# Fitting an antibody to a charged surface of a MafI family immunity protein

How can a binder grip a surface crowded with carboxylates, yet interrupted by arginines and exposed loop backbone? Each polar group it buries loses contact with water and needs a partner in return. That is the problem an antibody Fv faces at this site on a MafI family immunity protein from Actinomycetes. The structures here are modeled, so every effect on binding is a prediction, not a measurement.

Target sequence: MAERPTTNWRSGIAQEAAELAAGTLDPDCACMVELFPRELLLETDAVLDVFEAELLTLTEEDDARIFAAVERVVLALNAVNEAHDDCAFETDEREQLCAYIDRTLTERGVDVASLTVRHGLGRHELTDRWRDW

Starting Fv: VH: QITLKESGPTLVKPTQTLTLTCTFSGFPVSTVRFRVSWIRQPPGKALEWLALIRGKRVYYNNPSLKSRLTVTKDTSKNQVVLTMTNMDPVDTATYYCARLTNRGSFDYWGQGTLVTVSS VL: DIQMTQSPSSLSTSVGDRVTITCRASQGIYRNVAWYQQKPGKAPKLLIYEAKKLQSGVASRFSGSGSGTDFTFTISSLQPEDVATYFCQQERKGTITFGQGTKLEIK

Numbering is sequential along each chain. Binder residues are marked VH or VL, and all others belong to the target. Each candidate is made from, and compared with, the parent: the best design so far.

## CDR-H1 and the surrounding contacts

If VH Arg33Thr, VL Arg31Asn and VL Lys93Gly go into the binder, is the complex more or less stable?

Prediction: Much less stable. VH Arg33 hydrogen-bonds to the backbone of Leu35, Cys87 and Ala88 and forms a salt bridge with Glu90, whereas threonine only rests against Cys87. VL Asn31 gives up arginine's bonds to His124 and Asp128, while VL Gly93 keeps a backbone bond to Asp92. The shorter side chains probably cannot reach their former partners.

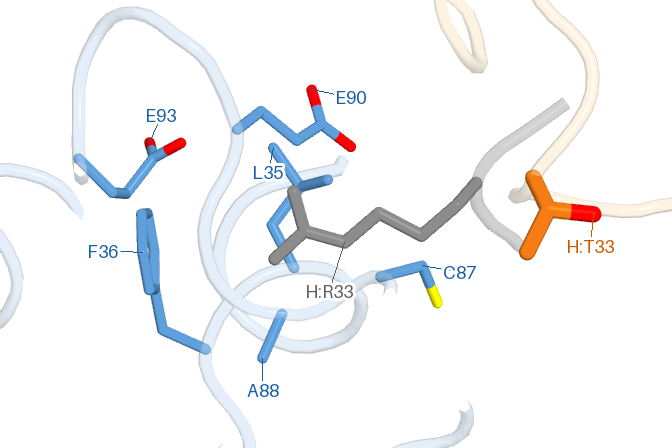
VH Arg33Thr, with the old side chain gray, the new one orange, and target residues including Leu35, Cys87 and Glu90 blue. Here and below, any dashes link polar atoms that lie close in one sampled model; some don't hold up in repeat predictions, and the text doesn't count them.

How do VH Arg33Asn, VH Lys56Phe and VL Glu50Trp affect binding?

Prediction: Very negatively, most likely. They remove the VH Arg33 network, the lysine lying against Asp28, and the salt bridges from VL Glu50 to Arg94 and Arg131. The candidate cannot be placed reliably, so its new contacts are unknown.

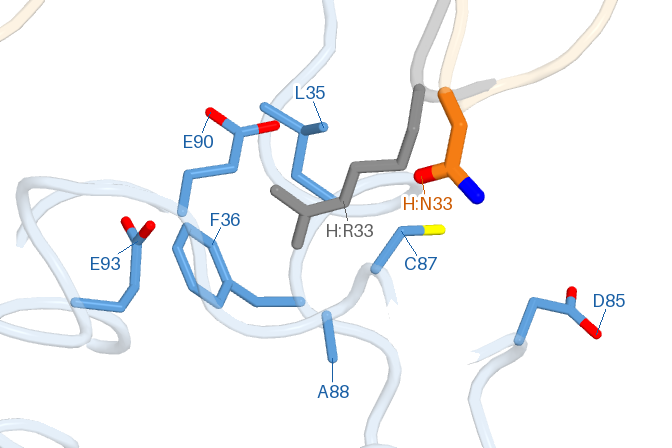
VH Arg33Asn, overlaid on the parent's pose near target Leu35, Cys87 and Glu90.

Do VH Arg54Ser and VL Arg92Ile weaken or strengthen association with the target?

Prediction: They do neither, and the parent stays. VH Ser54 replaces a salt bridge to Glu90 with a hydrogen bond. VL Ile92 loses the bridge to Glu95 and only grazes Thr91. Neither charge seems essential here.

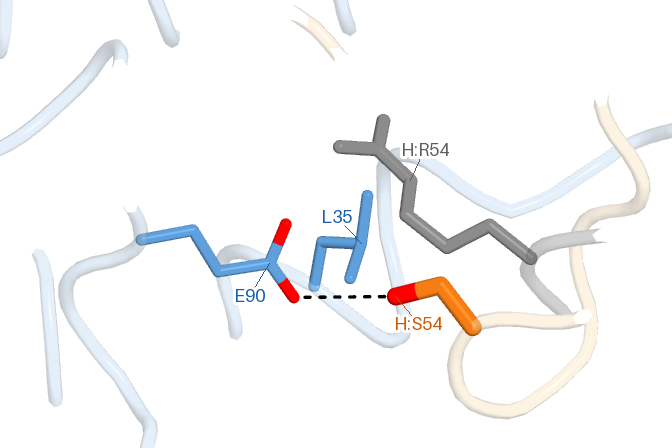
VH Arg54Ser beside target Leu35 and Glu90.

With VH Arg33Tyr and VL Tyr30Thr, is the complex more or less stable?

Prediction: Far less stable. No dependable arrangement emerges. Tyrosine presumably cannot reproduce arginine's several hydrogen bonds, and VL Thr30 lacks the ring that lies against Glu95 and His124 in the parent.

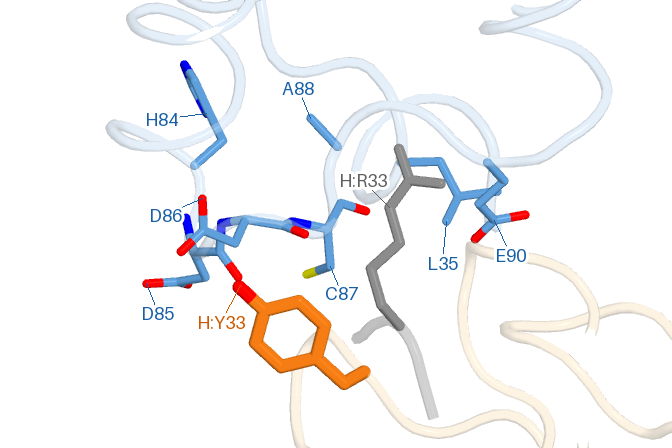
VH Arg33Tyr, superimposed on the parent's pose near target Leu35, Cys87 and Glu90.

What is the impact of VH Arg33Pro and VH Arg35Ile on binding?

Prediction: Strongly negative, most likely. Both arginines pair with Glu90, and neither replacement offers a charge or a side-chain hydrogen bond. Proline may also distort the loop, though the bound geometry is uncertain.

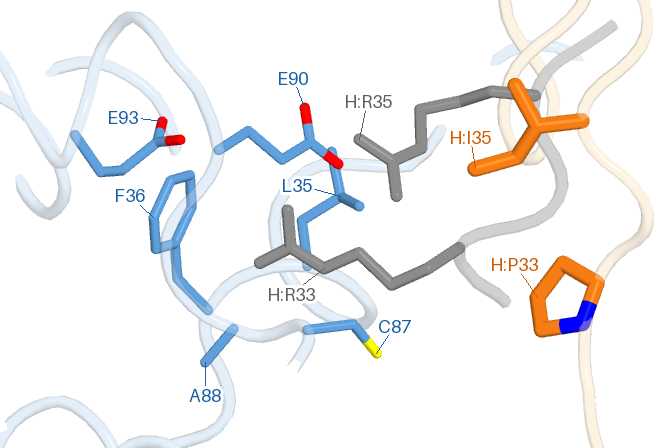
VH Arg33Pro and VH Arg35Ile, overlaid on the parent's pose near target Leu35, Ala88 and Glu90.

## Around the target's Glu90, Thr91 and Arg94

Does combining VH Arg35Tyr, VH Gly104Arg and VL Glu50Arg weaken or strengthen association?

Prediction: It weakens it greatly. With no trustworthy placement, the clues come from the parent. The VH Arg35 bridge to Glu90 is removed, a long side chain replaces the glycine beside Thr91, and VL Arg50 would face the like charges of Arg94 and Arg131.

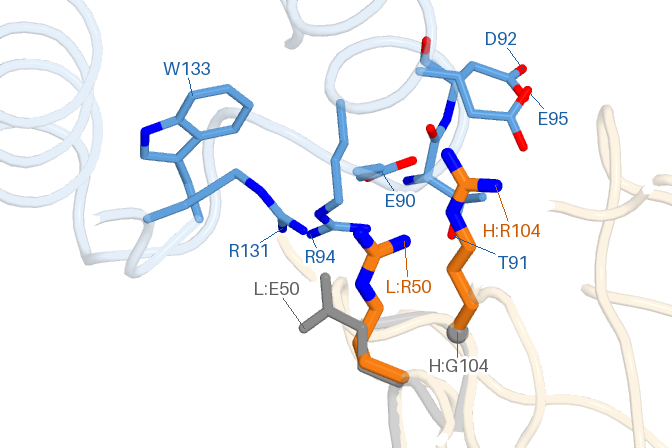
VL Glu50Arg and VH Gly104Arg, set onto the parent's pose near target Thr91, Arg94 and Arg131.

If the binder takes VH Arg33Lys, VH Gly104Leu and VL Glu50Arg, is the complex more or less stable?

Prediction: Much less stable. The binding mode is again unresolved. Lysine keeps arginine's charge but has fewer hydrogen-bond donors, while crowding near Thr91 and repulsion from Arg94 and Arg131 could also contribute.

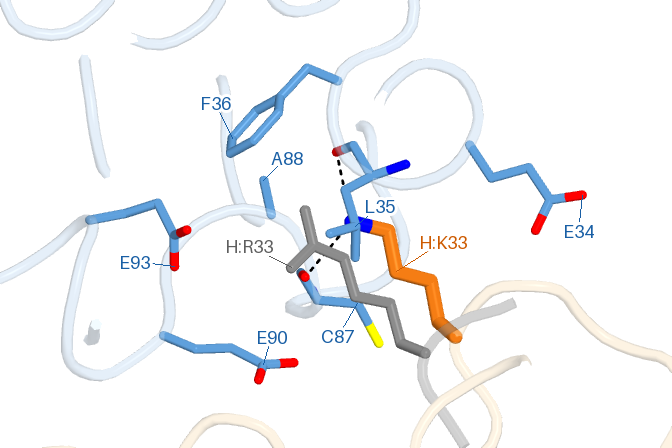
VH Arg33Lys near target Glu34, Leu35, Cys87 and Glu90.

How do VL Asn32His and VL Glu91Gly affect binding?

Prediction: Very negatively, most likely. In the parent, VL Asn32 touches Thr91 and hydrogen-bonds to Glu95, while VL Glu91 hydrogen-bonds to Thr91. Disturbing both may undo a close polar fit, but the new structure is too uncertain to confirm it.

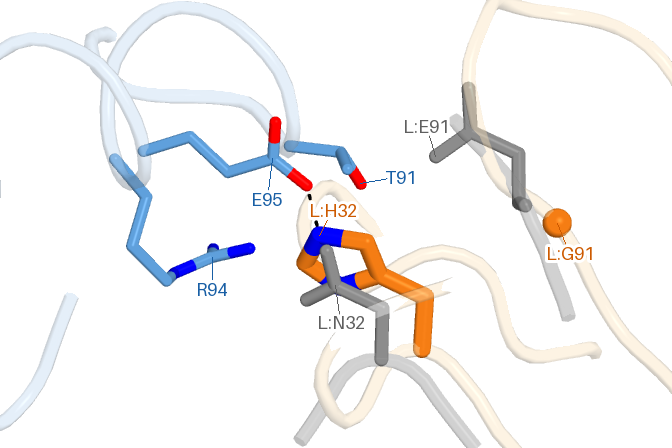
VL Asn32His and VL Glu91Gly beside target Thr91, Arg94 and Glu95.

Does pairing VH Arg33Lys with VL Asn32His weaken or strengthen association?

Prediction: It weakens it. VH Lys33 touches Cys87 but makes none of arginine's backbone bonds, nor its salt bridge. VL His32 stays against Thr91 without the bond to Glu95. Positive charge alone seems insufficient at VH 33, although either substitution could explain the decline.

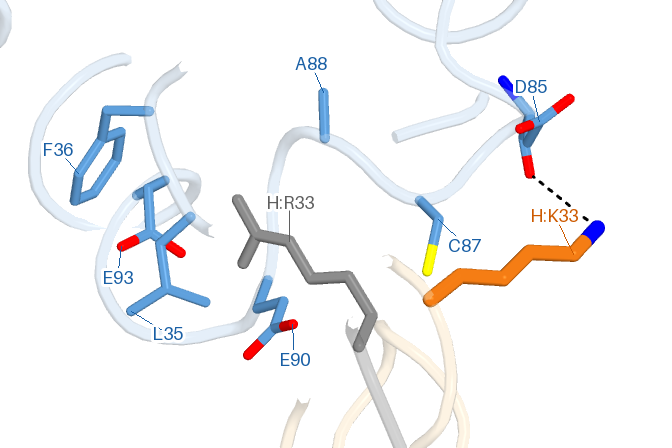
VH Arg33Lys near target Leu35, Cys87, Ala88 and Glu90.

Is the complex more or less stable with VH Arg33His and VL Glu91Thr?

Prediction: Far less stable. The new contacts cannot be assigned. Both replacements are shorter, so they may fall short of Glu90 and Thr91, respectively. The starting design remains the parent.

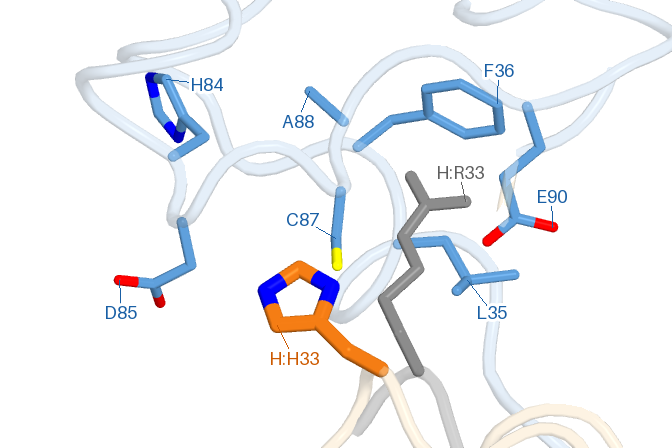
VH Arg33His near target Leu35, Cys87 and Glu90.

## CDR-H3 and the VL contacts along the Glu95 helix

What effect do VH Asn102Lys and VL Tyr30Trp have on binding?

Prediction: A strongly positive one, most likely, and this candidate becomes the parent. VH Lys102 trades a bond to the Phe89 backbone for one to the Asp132 backbone and adds a salt bridge with Asp86. VL Trp30 leaves His124 and spreads across Arg94, Glu95 and Cys98, where its larger ring plausibly covers the helix better. Either substitution, or both, could supply the gain.

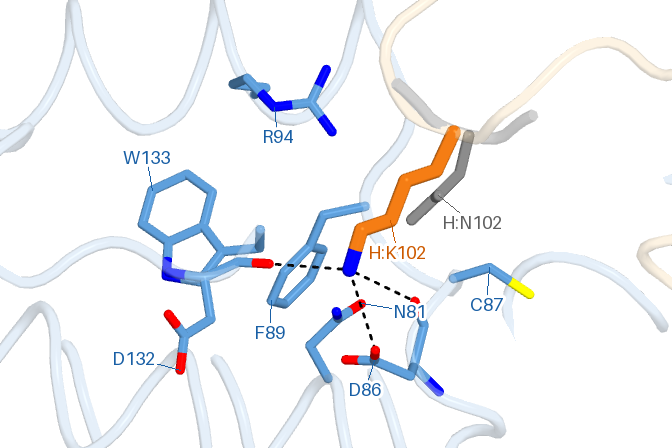
VH Asn102Lys among target Asp86, Phe89, Arg94 and Asp132.

Do VH Ser105Ala and VL Arg92Lys weaken or strengthen association?

Prediction: They do neither, and are not kept. VH 105 has no lasting target contact with either side chain. VL Lys92 loses the Glu95 salt bridge and merely brushes Asp92 and Glu95, again suggesting that this bridge is dispensable.

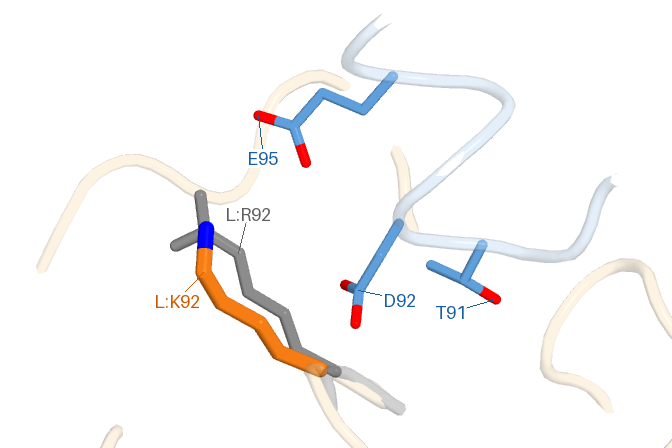
VL Arg92Lys beside target Thr91, Asp92 and Glu95.

## CDR-H2 and contacts across the site

If VH Val29Ile, VH Lys56Asn and VH Lys102Asn go in, is the complex more or less stable?

Prediction: More stable, making this the new parent. VH Asn56 hydrogen-bonds to the Asp28 backbone, replacing lysine's contact with Glu34. VH Ile29, like valine, makes no steady target contact. The restored VH Asn102 regains the Phe89 backbone bond and gives up the Asp86 salt bridge. Elsewhere, VH Arg54 settles against Cys31 and Leu35. Improvement without VH Lys102 hints that VL Trp30 drives the earlier gain, though no candidate isolates it.

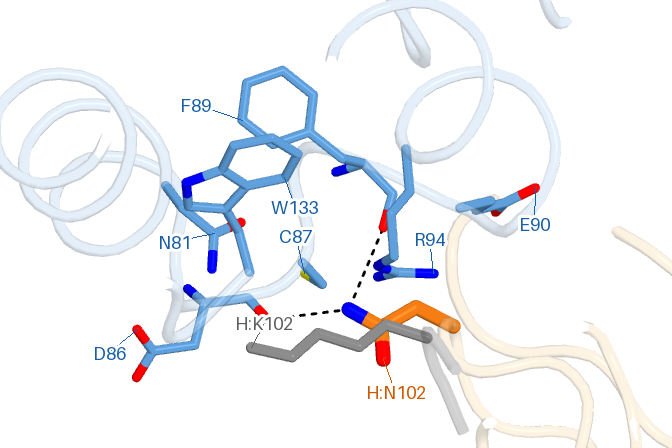
VH Lys102Asn among target Asp86, Phe89, Glu90 and Arg94.

What is the impact of VH Arg54Tyr and VL Arg92Phe on binding?

Prediction: Strongly negative, most likely. VH Tyr54 hydrogen-bonds to Glu90 but loses the salt bridge and the packing against Cys31 and Leu35. VL Phe92 touches Glu95 without pairing charges. Bonds from VH Arg33 to Ala88 and from VH Asn102 to Thr91 also disappear. Since the starting design tolerates serine and isoleucine here, aromatic bulk is a likelier cause than lost charge.

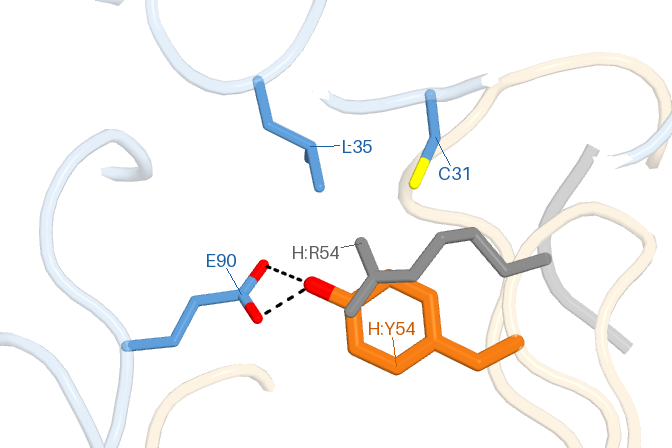
VH Arg54Tyr beside target Cys31, Leu35 and Glu90.

Do VH Asn56Arg, VL Arg31Met and VL Lys93Asn weaken or strengthen association?

Prediction: They weaken it, so the parent stands. VH Arg56 exchanges the Asp28 bond for one to the Ala30 backbone and a salt bridge with Glu34. VL Met31 still touches His124 but loses the bond to its backbone and the bridge to Asp128. VL Asn93 retains only the backbone bond to Asp92. The losses apparently outweigh the new contacts.

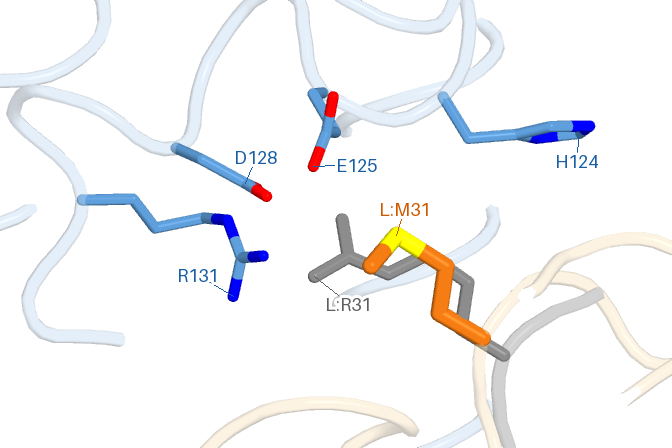
VL Arg31Met near target His124, Glu125, Asp128 and Arg131.

## The whole interface

The best design carries VH Val29Ile, VH Lys56Asn and VL Tyr30Trp. It is predicted to bind far better than the start, with a confidently modeled interface.

Final Fv: VH: QITLKESGPTLVKPTQTLTLTCTFSGFPISTVRFRVSWIRQPPGKALEWLALIRGNRVYYNNPSLKSRLTVTKDTSKNQVVLTMTNMDPVDTATYYCARLTNRGSFDYWGQGTLVTVSS VL: DIQMTQSPSSLSTSVGDRVTITCRASQGIWRNVAWYQQKPGKAPKLLIYEAKKLQSGVASRFSGSGSGTDFTFTISSLQPEDVATYFCQQERKGTITFGQGTKLEIK

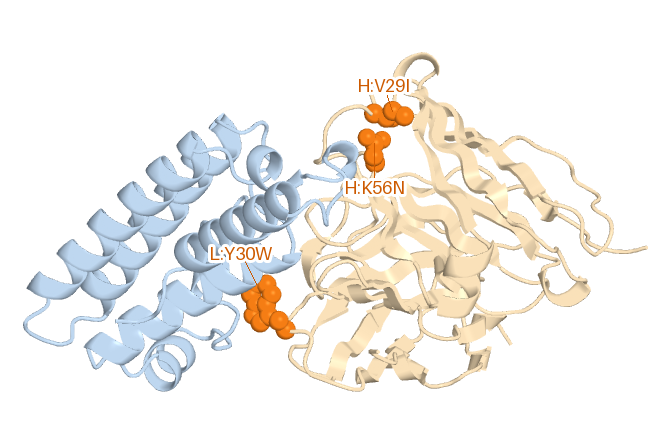
The final complex, with the target pale blue, the binder pale orange, and side chains that differ from the start as orange spheres.

What does this target want from a binder? The predictions favor arginine at VH 33, where one side chain can bind both the target's backbone and Glu90, supported by VH Arg35. Every candidate replacing VH Arg33 fares worse, even with lysine. They also favor a broad aromatic ring at VL 30 against the helix, asparagine at VH 56 and a hydrogen-bond donor at VH 102 for exposed backbone, VL Arg31 facing Asp128, VL Glu50 facing Arg131, and the polar VL Asn32 and VL Glu91 around Thr91.

VH 105 and VL 92 appear more forgiving. The predictions argue against arginine or tryptophan at VL 50, bulk at VH 104, and aromatic rings together at VH 54 and VL 92. Because every candidate combines substitutions, each preference is an inference from the overall pattern.